The starting design was a nanobody of 119 residues, modelled with its framework and its CDR2 and CDR3 loops lying against a putative transcriptional regulator from Betaproteobacteria.

Target sequence: MQALDIQYALKKAGISQAAIARQVSVSQVTVSYVVAGKTTSRPIAEAIATATGLTLDVLWPGKYPTHTPEASS

Starting design: QVQLQESGGGLVQAGGSLRLSCAASGSISSDYNVGWYRQAPGKEREFVAAILRSGMTIYRDSVKGRFTISRDNAKNTVYLQMNSLKPEDTAVYYCAAIITPGYYLITYWGQGTQVTVSS

The two are predicted to dock like this:
Amino acid sequence: MQALDIQYALKKAGISQAAIARQVSVSQVTVSYVVAGKTTSRPIAEAIATATGLTLDVLWPGKYPTHTPEASS
Amino acid sequence: QVQLQESGGGLVQAGGSLRLSCAASGSISSDYNVGWYRQAPGKEREFVAAILRSGMTIYRDSVKGRFTISRDNAKNTVYLQMNSLKPEDTAVYYCAAIITPGYYLITYWGQGTQVTVSS
């Protein structure tokens, strides 16, 4: 998804990027970079995915490694 | 194979409180996110609150300060304490267990519990 599409999905969910930043104790710049796909942060990405009801692969294709079942050990 | 059972819904007057429970059973990992969502008739489902596997909590802006999500890992149960309830909180409330292995999101939904707030 494009950054604007993700921003719209968060707006529909009723939580802003500023609110995510405040609630997870990071800067708004950090959240905006994760939204734009300019940086990766799994905790922030999972917060956005949970809030929007979308998958990491839909939100940021190819940015978060598939962790196949850890039974690989 | 994960089953979620919501409970604690009901009818309450404005300003009142309810505590919703989401009990998970079946084959579920110890590390999963839990979200609460709600849907009023004729409206889209909307996010309410989540507690992530890290323990981090997030809330929709309109409920922050009134609702509190918590987790009891020993009981595989997540609670949503709803205080200062308003008529606009009226909806069917659903919990969801959300497992995000890599790119994928696997969601298990409960059947929903009705919350009705009268003025």

Every structure and every shift in binding described here came from computation, not from experiment. Residues are numbered sequentially along each chain rather than by an antibody scheme.

In CDR2, L52, M56 and I58 covered a helical patch formed by target V24, A47 and T50, while R53 made a salt bridge with target E46, close to the like charge of target R42. In the framework, F47 rested on target A13 and A51, E44 paired with target K12, and Y37, R60 and D61 hydrogen-bonded to the target's backbone. CDR3 reached target R42 and E46 through T100, the target's C-terminal region through Y103, and target T55 through L105. Each round made one or two swaps in the baseline, the best binder up to that point.

Round 1 changed L to S at position 52, in CDR2, and predicted affinity decreased. The leucine had lain against target A47 and T50, whereas the variant could not be placed reliably. A small, polar serine probably left those methyl-bearing side chains poorly covered. The starting design remained the baseline.

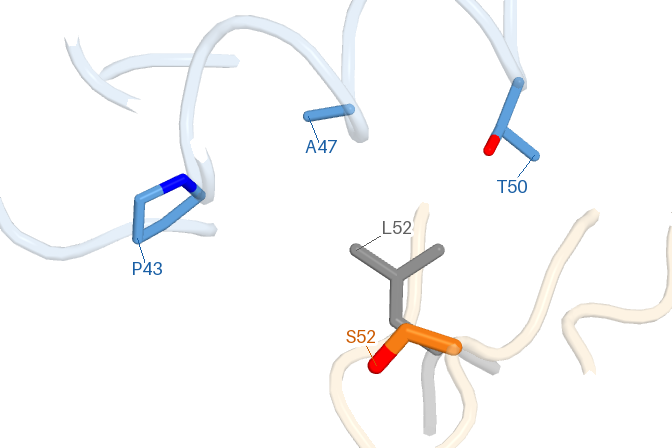
L to S at position 52 is shown near target P43, A47 and T50, with the old side chain gray, the new one orange and target residues blue. The close-ups each come from a single predicted structure, whose polar contacts are dashed; the text counts only contacts that most of the models share.

Round 2 combined N to R at position 33, in CDR1, with R to K at position 53, in CDR2. The pair was inferior by the score. N33 had only grazed target E46 and T50, while R53 had formed the salt bridge to E46. No dependable binding mode emerged for the variant. Extra positive charge near the glutamate was apparently not enough, although neither swap could be blamed individually.

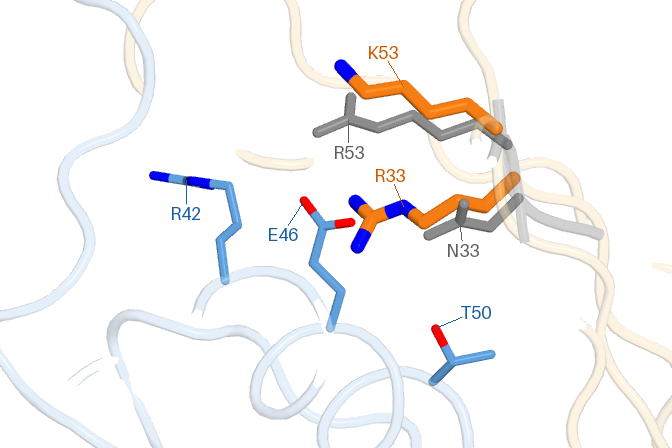
N to R at position 33 and R to K at position 53 appear with target R42, E46 and T50.

In round 3, I to T at position 58, in CDR2, came with Y to W at position 103, in CDR3. The predicted effect was negative. I58 had touched target A47, and Y103 had lain along target D57, Y64, P65 and T66, with a backbone hydrogen bond to D57. Threonine offers less nonpolar surface and tryptophan needs more room, but the variant's placement was too uncertain to tell which mattered.

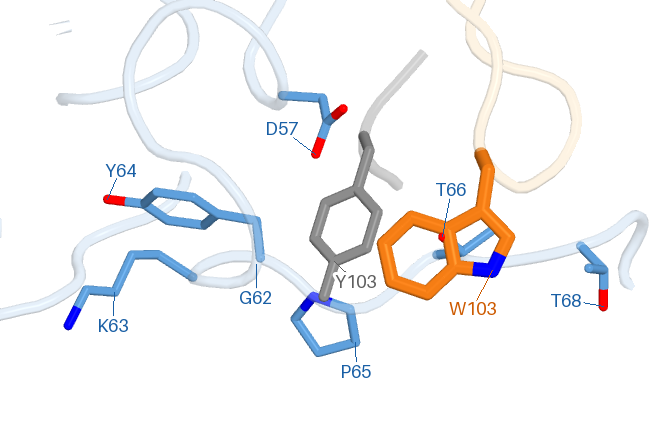
Y to W at position 103 is shown near target D57, Y64, P65 and T66, with the variant laid onto the earlier pose.

Round 4 altered neighbours in CDR3, L to S at position 105 and I to H at position 106. Predicted affinity increased greatly, and the variant became the baseline. Serine kept the leucine's contact with target T55, and histidine brushed that threonine where isoleucine had lacked a steady partner. Farther away, binder Y37 settled against target G53, and binder F47 gained a backbone hydrogen bond with target A13 and contact with I15, while binder D61 lost its backbone bond to target G14. Polar residues may have suited this edge and let the framework seat better, but the credit belonged to the pair.

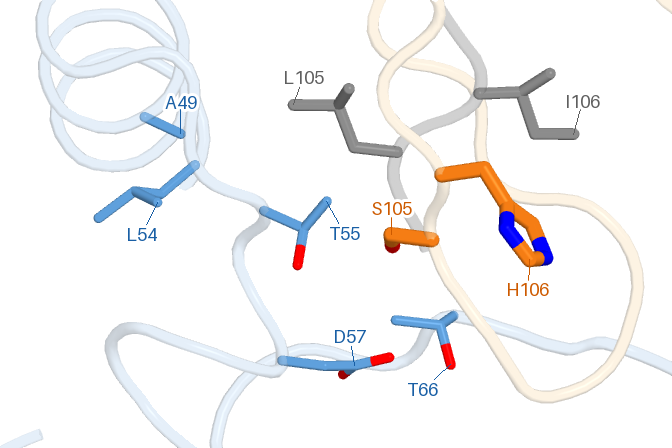
L to S at position 105 and I to H at position 106 appear with target L54, T55 and D57.

Round 5 tried L to F at position 52, which proved inferior by the score. The ring met the same target residues as leucine did in this baseline, E46, A47 and T50, but the binder shifted. Its Y37 and F47 gave up their recent gains, while D61 bonded to the backbone of target G14 and S16, and Y103 leaned on target T66. The larger side chain seemed to fit only at the expense of the framework's seating.

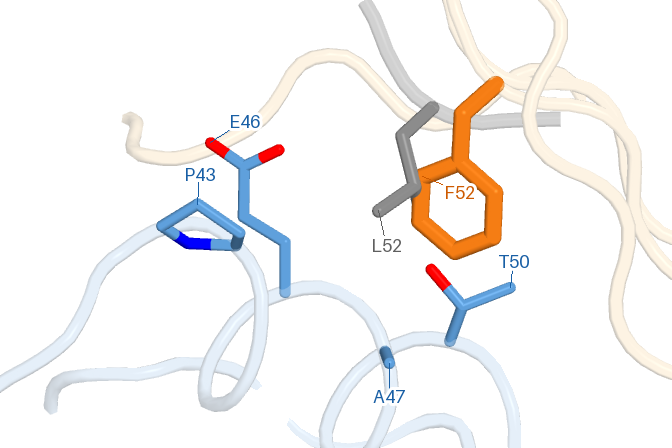
L to F at position 52 is drawn with target P43, E46, A47 and T50.

In round 6, T to M at position 107, in CDR3, left predicted affinity essentially unchanged. Threonine had skimmed target G53, L54 and T55, and methionine rested more firmly on G53. That contact with a glycine evidently added little, and the swap was not kept.

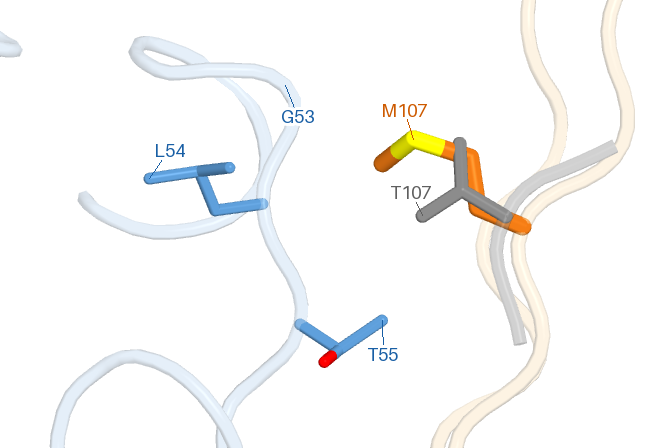
T to M at position 107 is shown beside target G53, L54 and T55.

Round 7 paired V to N at position 34, in CDR1, with R to Q at position 53. The predicted effect was strongly negative. Position 34 stayed in faint contact with target T50, but neutral Q53 lost the salt bridge to target E46 and found no replacement. Binder R60 also lost its hydrogen bond to the backbone of target G14. The missing charge pair was a plausible cause, though position 34 usually faces a nanobody's core, where asparagine could also have been costly.

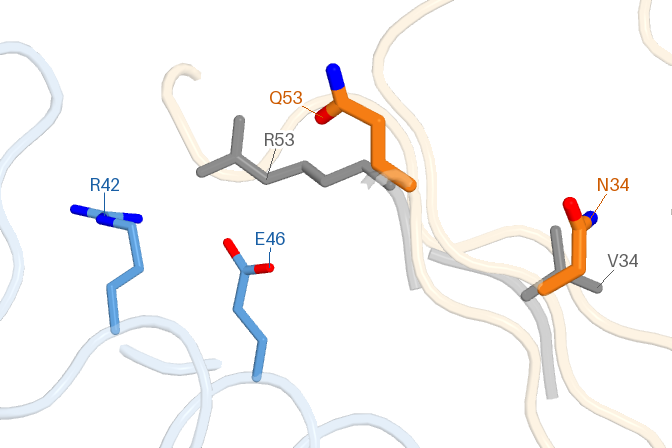
R to Q at position 53 and V to N at position 34 appear with target R42 and E46.

Round 8 changed I to D at position 58, and predicted affinity decreased sharply. Isoleucine had nestled against target V24 and A47, and the aspartate variant had no trustworthy pose. A carboxylate on this nonpolar patch would have to shed water without gaining a partner, which probably explained the loss.

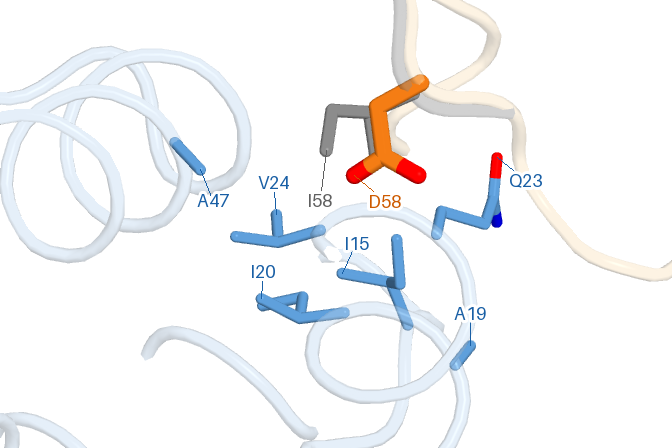
I to D at position 58 is shown near target Q23, V24 and A47, with the variant laid onto the earlier pose.

Round 9 introduced I to R at position 99, in CDR3. It was superior by the score and was carried forward. Neither residue had a lasting contact with the target, although the adjacent binder T100 now pressed against target E46. An effect on the loop's shape was possible, but the contacts offered no direct explanation.

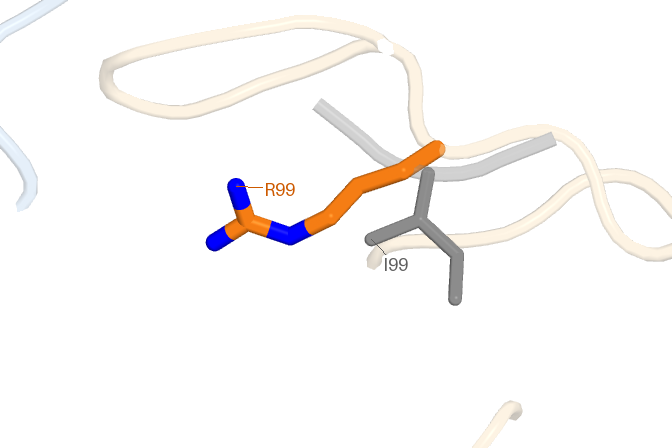
I to R at position 99 is shown with no target residue near enough to draw.

Round 10 joined I to Y at position 98 with T to I at position 107, both in CDR3. The result was far inferior by the score. I98 had sat on target T50, G53 and T55. Tyrosine instead met A49, T55 and L56, hydrogen-bonding to the backbone of L56. Binder I107 lay snugly along target G53, L54 and T55, while binder N33 lost its packing on target T50. The new contacts may not have repaid the loss of cover over T50, though the swaps were not tested separately.

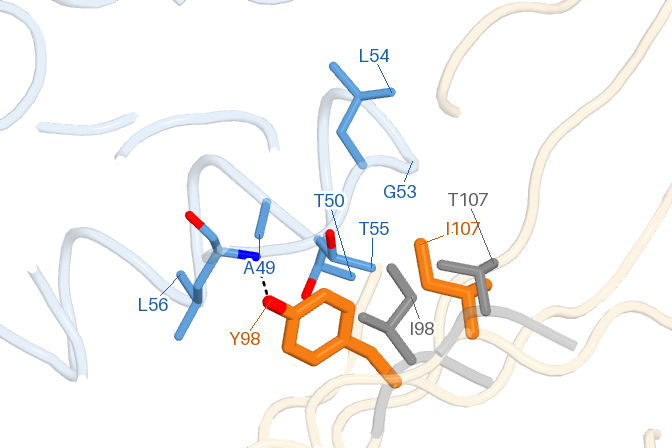
I to Y at position 98 and T to I at position 107 appear with target A49, T50 and G53 to L56.

For round 11, the swap was H to T at position 106, and its predicted effect was negative. Both side chains made only glancing contact with target T55, so the contacts did not account for the difference. Histidine stayed.

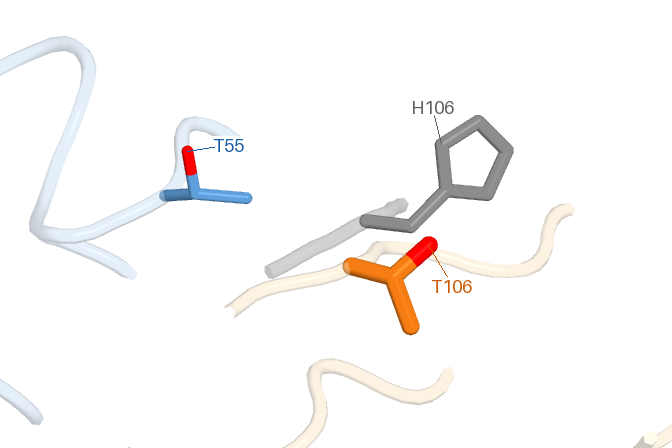
H to T at position 106 is drawn beside target T55.

Round 12 combined G to A at position 35, in CDR1, with R to H at position 53. Predicted affinity decreased steeply. Alanine, like glycine, scarcely reached target T50, and histidine replaced the salt bridge to target E46 with a hydrogen bond. The binder moved, regaining the bond from its D61 to target G14 but losing the packing of N33 on target T50 and Y37 on target G53, along with the backbone bond from F47 to target A13. Either the shorter, mostly neutral histidine or the added methyl group could have unsettled the fit.

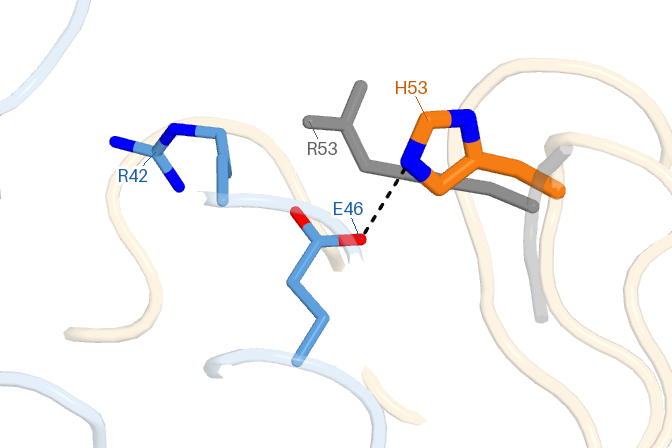
R to H at position 53 is shown with target R42 and E46.

Round 13 made the CDR3 swaps P to A at position 101 and T to V at position 107. The predicted effect was positive, and both entered the baseline. Alanine lightly touched target R42, where proline had held no steady contact, and valine closed onto target L54. Binder T100 gained a hydrogen bond from its backbone to target R42 and contact with target L56. Valine's methyl in place of a hydroxyl plausibly suited the leucine, and removing proline may have let the loop adjust, but their shares remained unknown.

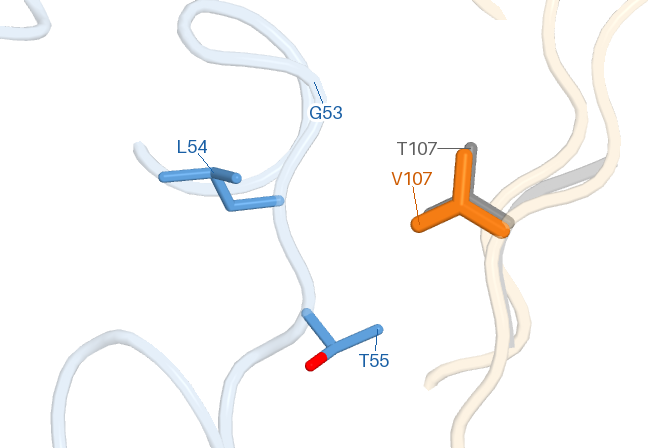
T to V at position 107 appears beside target G53, L54 and T55.

In round 14, R to D at position 53 accompanied I to Y at position 58. The variant was markedly inferior by the score, and its position on the target was unresolved. Aspartate put a negative charge where arginine had paired with target E46, and tyrosine brought a large ring where isoleucine had fitted against target Q23 and A47. Repulsion, crowding or both might have been responsible.

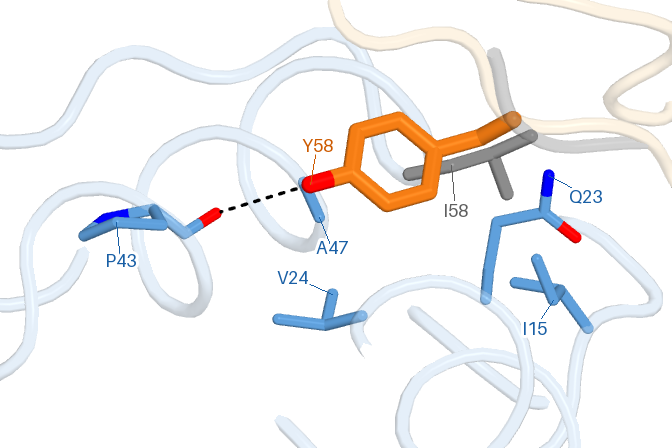
I to Y at position 58 is drawn with target Q23, V24 and A47.

Round 15 changed Y to Q at position 104, in CDR3, with a neutral predicted effect. Each residue merely brushed target T66, suggesting that the aromatic ring contributed little there. The baseline stood.

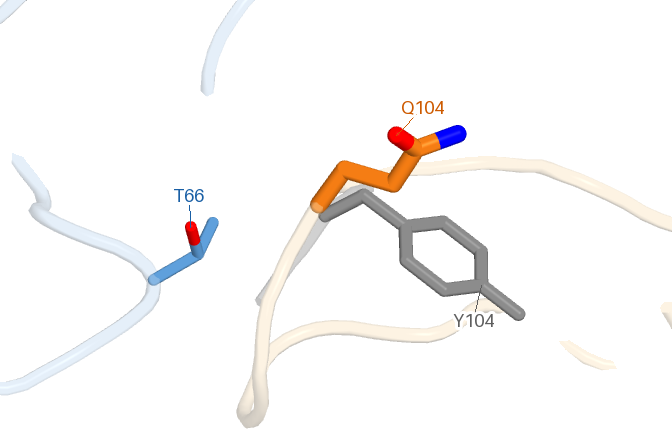
Y to Q at position 104 is shown near target T66.

Round 16 tried H to Y at position 106, which was level with the baseline by the score and was not adopted. The marginal contact with target T55 persisted. Since threonine had fared worse, a flat ring may have been useful here, though no contact showed why.

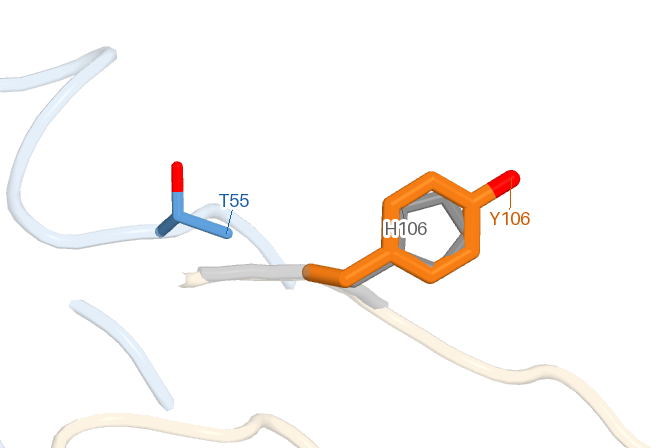
H to Y at position 106 appears next to target T55.

After Y to L at position 103 in round 17, predicted affinity held about steady. The tyrosine by now only grazed target T66, and leucine made similarly faint contact with target T66, H67 and S72. Binder L52 gained contact with target E46 as binder T100 lost it with target L56, perhaps an even trade. Tyrosine was retained.

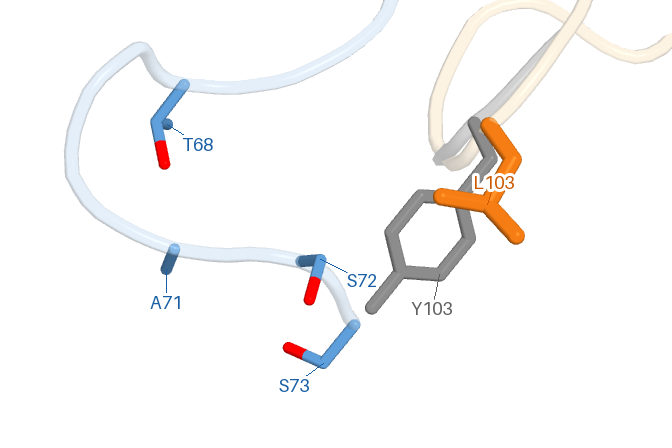
Y to L at position 103 is drawn with target T68, A71, S72 and S73.

Round 18 brought together N to Q at position 33 and Y to N at position 103. A large decrease in predicted affinity followed. N33 had hydrogen-bonded to target E46 and rested on T50. The longer glutamine lay against E46 and bonded instead to its backbone and to T50. Binder N103 met target P65, and binder F47 gained contact with target T50. Losing the bond to the glutamate side chain may have outweighed these additions, but the contacts did not clearly explain the drop or assign it to either swap.

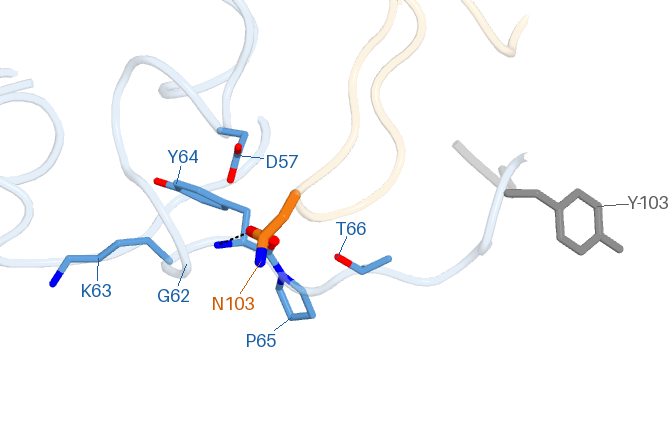
Y to N at position 103 is shown near target Y64, P65 and T66, with the old binder laid onto the new pose.

Round 19 changed L to R at position 52, and the predicted effect was strongly negative. Arginine abandoned target A47 and T50 to lie along E46 and hydrogen-bond to the backbone of target P43. Meanwhile, E46 lost its hydrogen bond with binder N33 and its packing with binder T100. The long, charged side chain seemed both to uncover the nonpolar patch and to disturb the glutamate's existing partners.

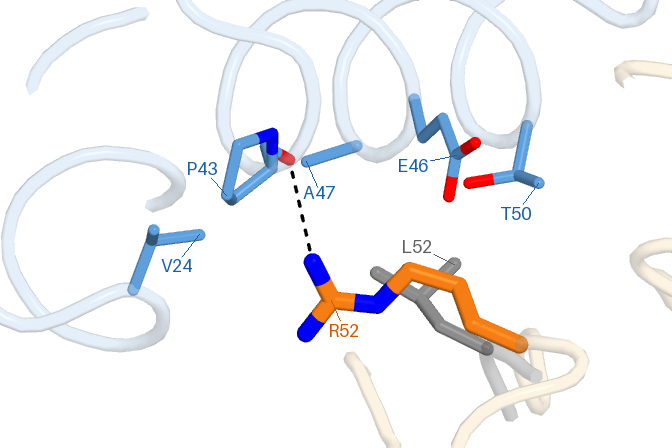
L to R at position 52 appears with target P43, E46, A47 and T50.

The best design overall was the baseline set in round 13, far superior to the start by the score and modelled with a confident interface. It carried I to R at position 99, P to A at position 101, L to S at position 105, I to H at position 106 and T to V at position 107, all in CDR3.

Final design: QVQLQESGGGLVQAGGSLRLSCAASGSISSDYNVGWYRQAPGKEREFVAAILRSGMTIYRDSVKGRFTISRDNAKNTVYLQMNSLKPEDTAVYYCAAIRTAGYYSHVYWGQGTQVTVSS

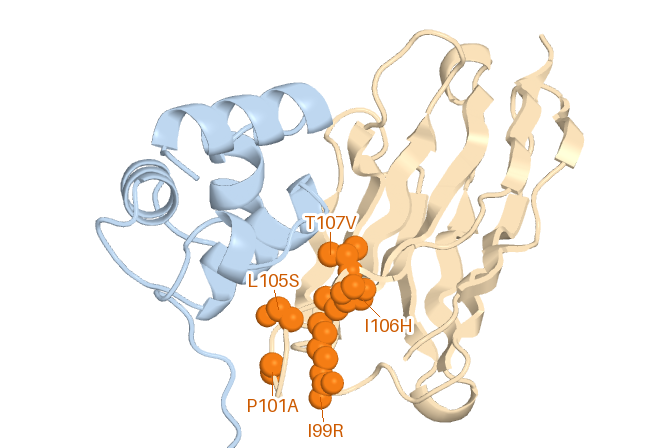
The whole final complex is shown with the target pale blue, the binder pale orange and the side chains that differ from the start as orange spheres.

Against this target, the predictions favored medium-sized aliphatic side chains on the helical face and the adjoining loop: binder L52 and I58 around target A47, and I98 and V107 along target T50 and G53 to T55. Leucine at 52 outranked smaller polar, aromatic and charged alternatives. Target E46 was best served by binder R53, N33 and T100, a salt bridge supported by short hydrogen-bonding side chains. Framework Y37, E44, F47 and R60 also carried the modelled interface, although they were never varied.

The edge of CDR3 was more permissive, accepting leucine at 103, glutamine at 104, serine at 105 and either histidine or tyrosine at 106. The predictions disfavored arginine at 52, aspartate at 58 and every variant that replaced N33, R53 or I98, though those replacements always came with a second swap. Above all, they favored keeping target A47 and T50 covered and the partners of E46 in place over adding bulk or new hydrogen bonds at their expense.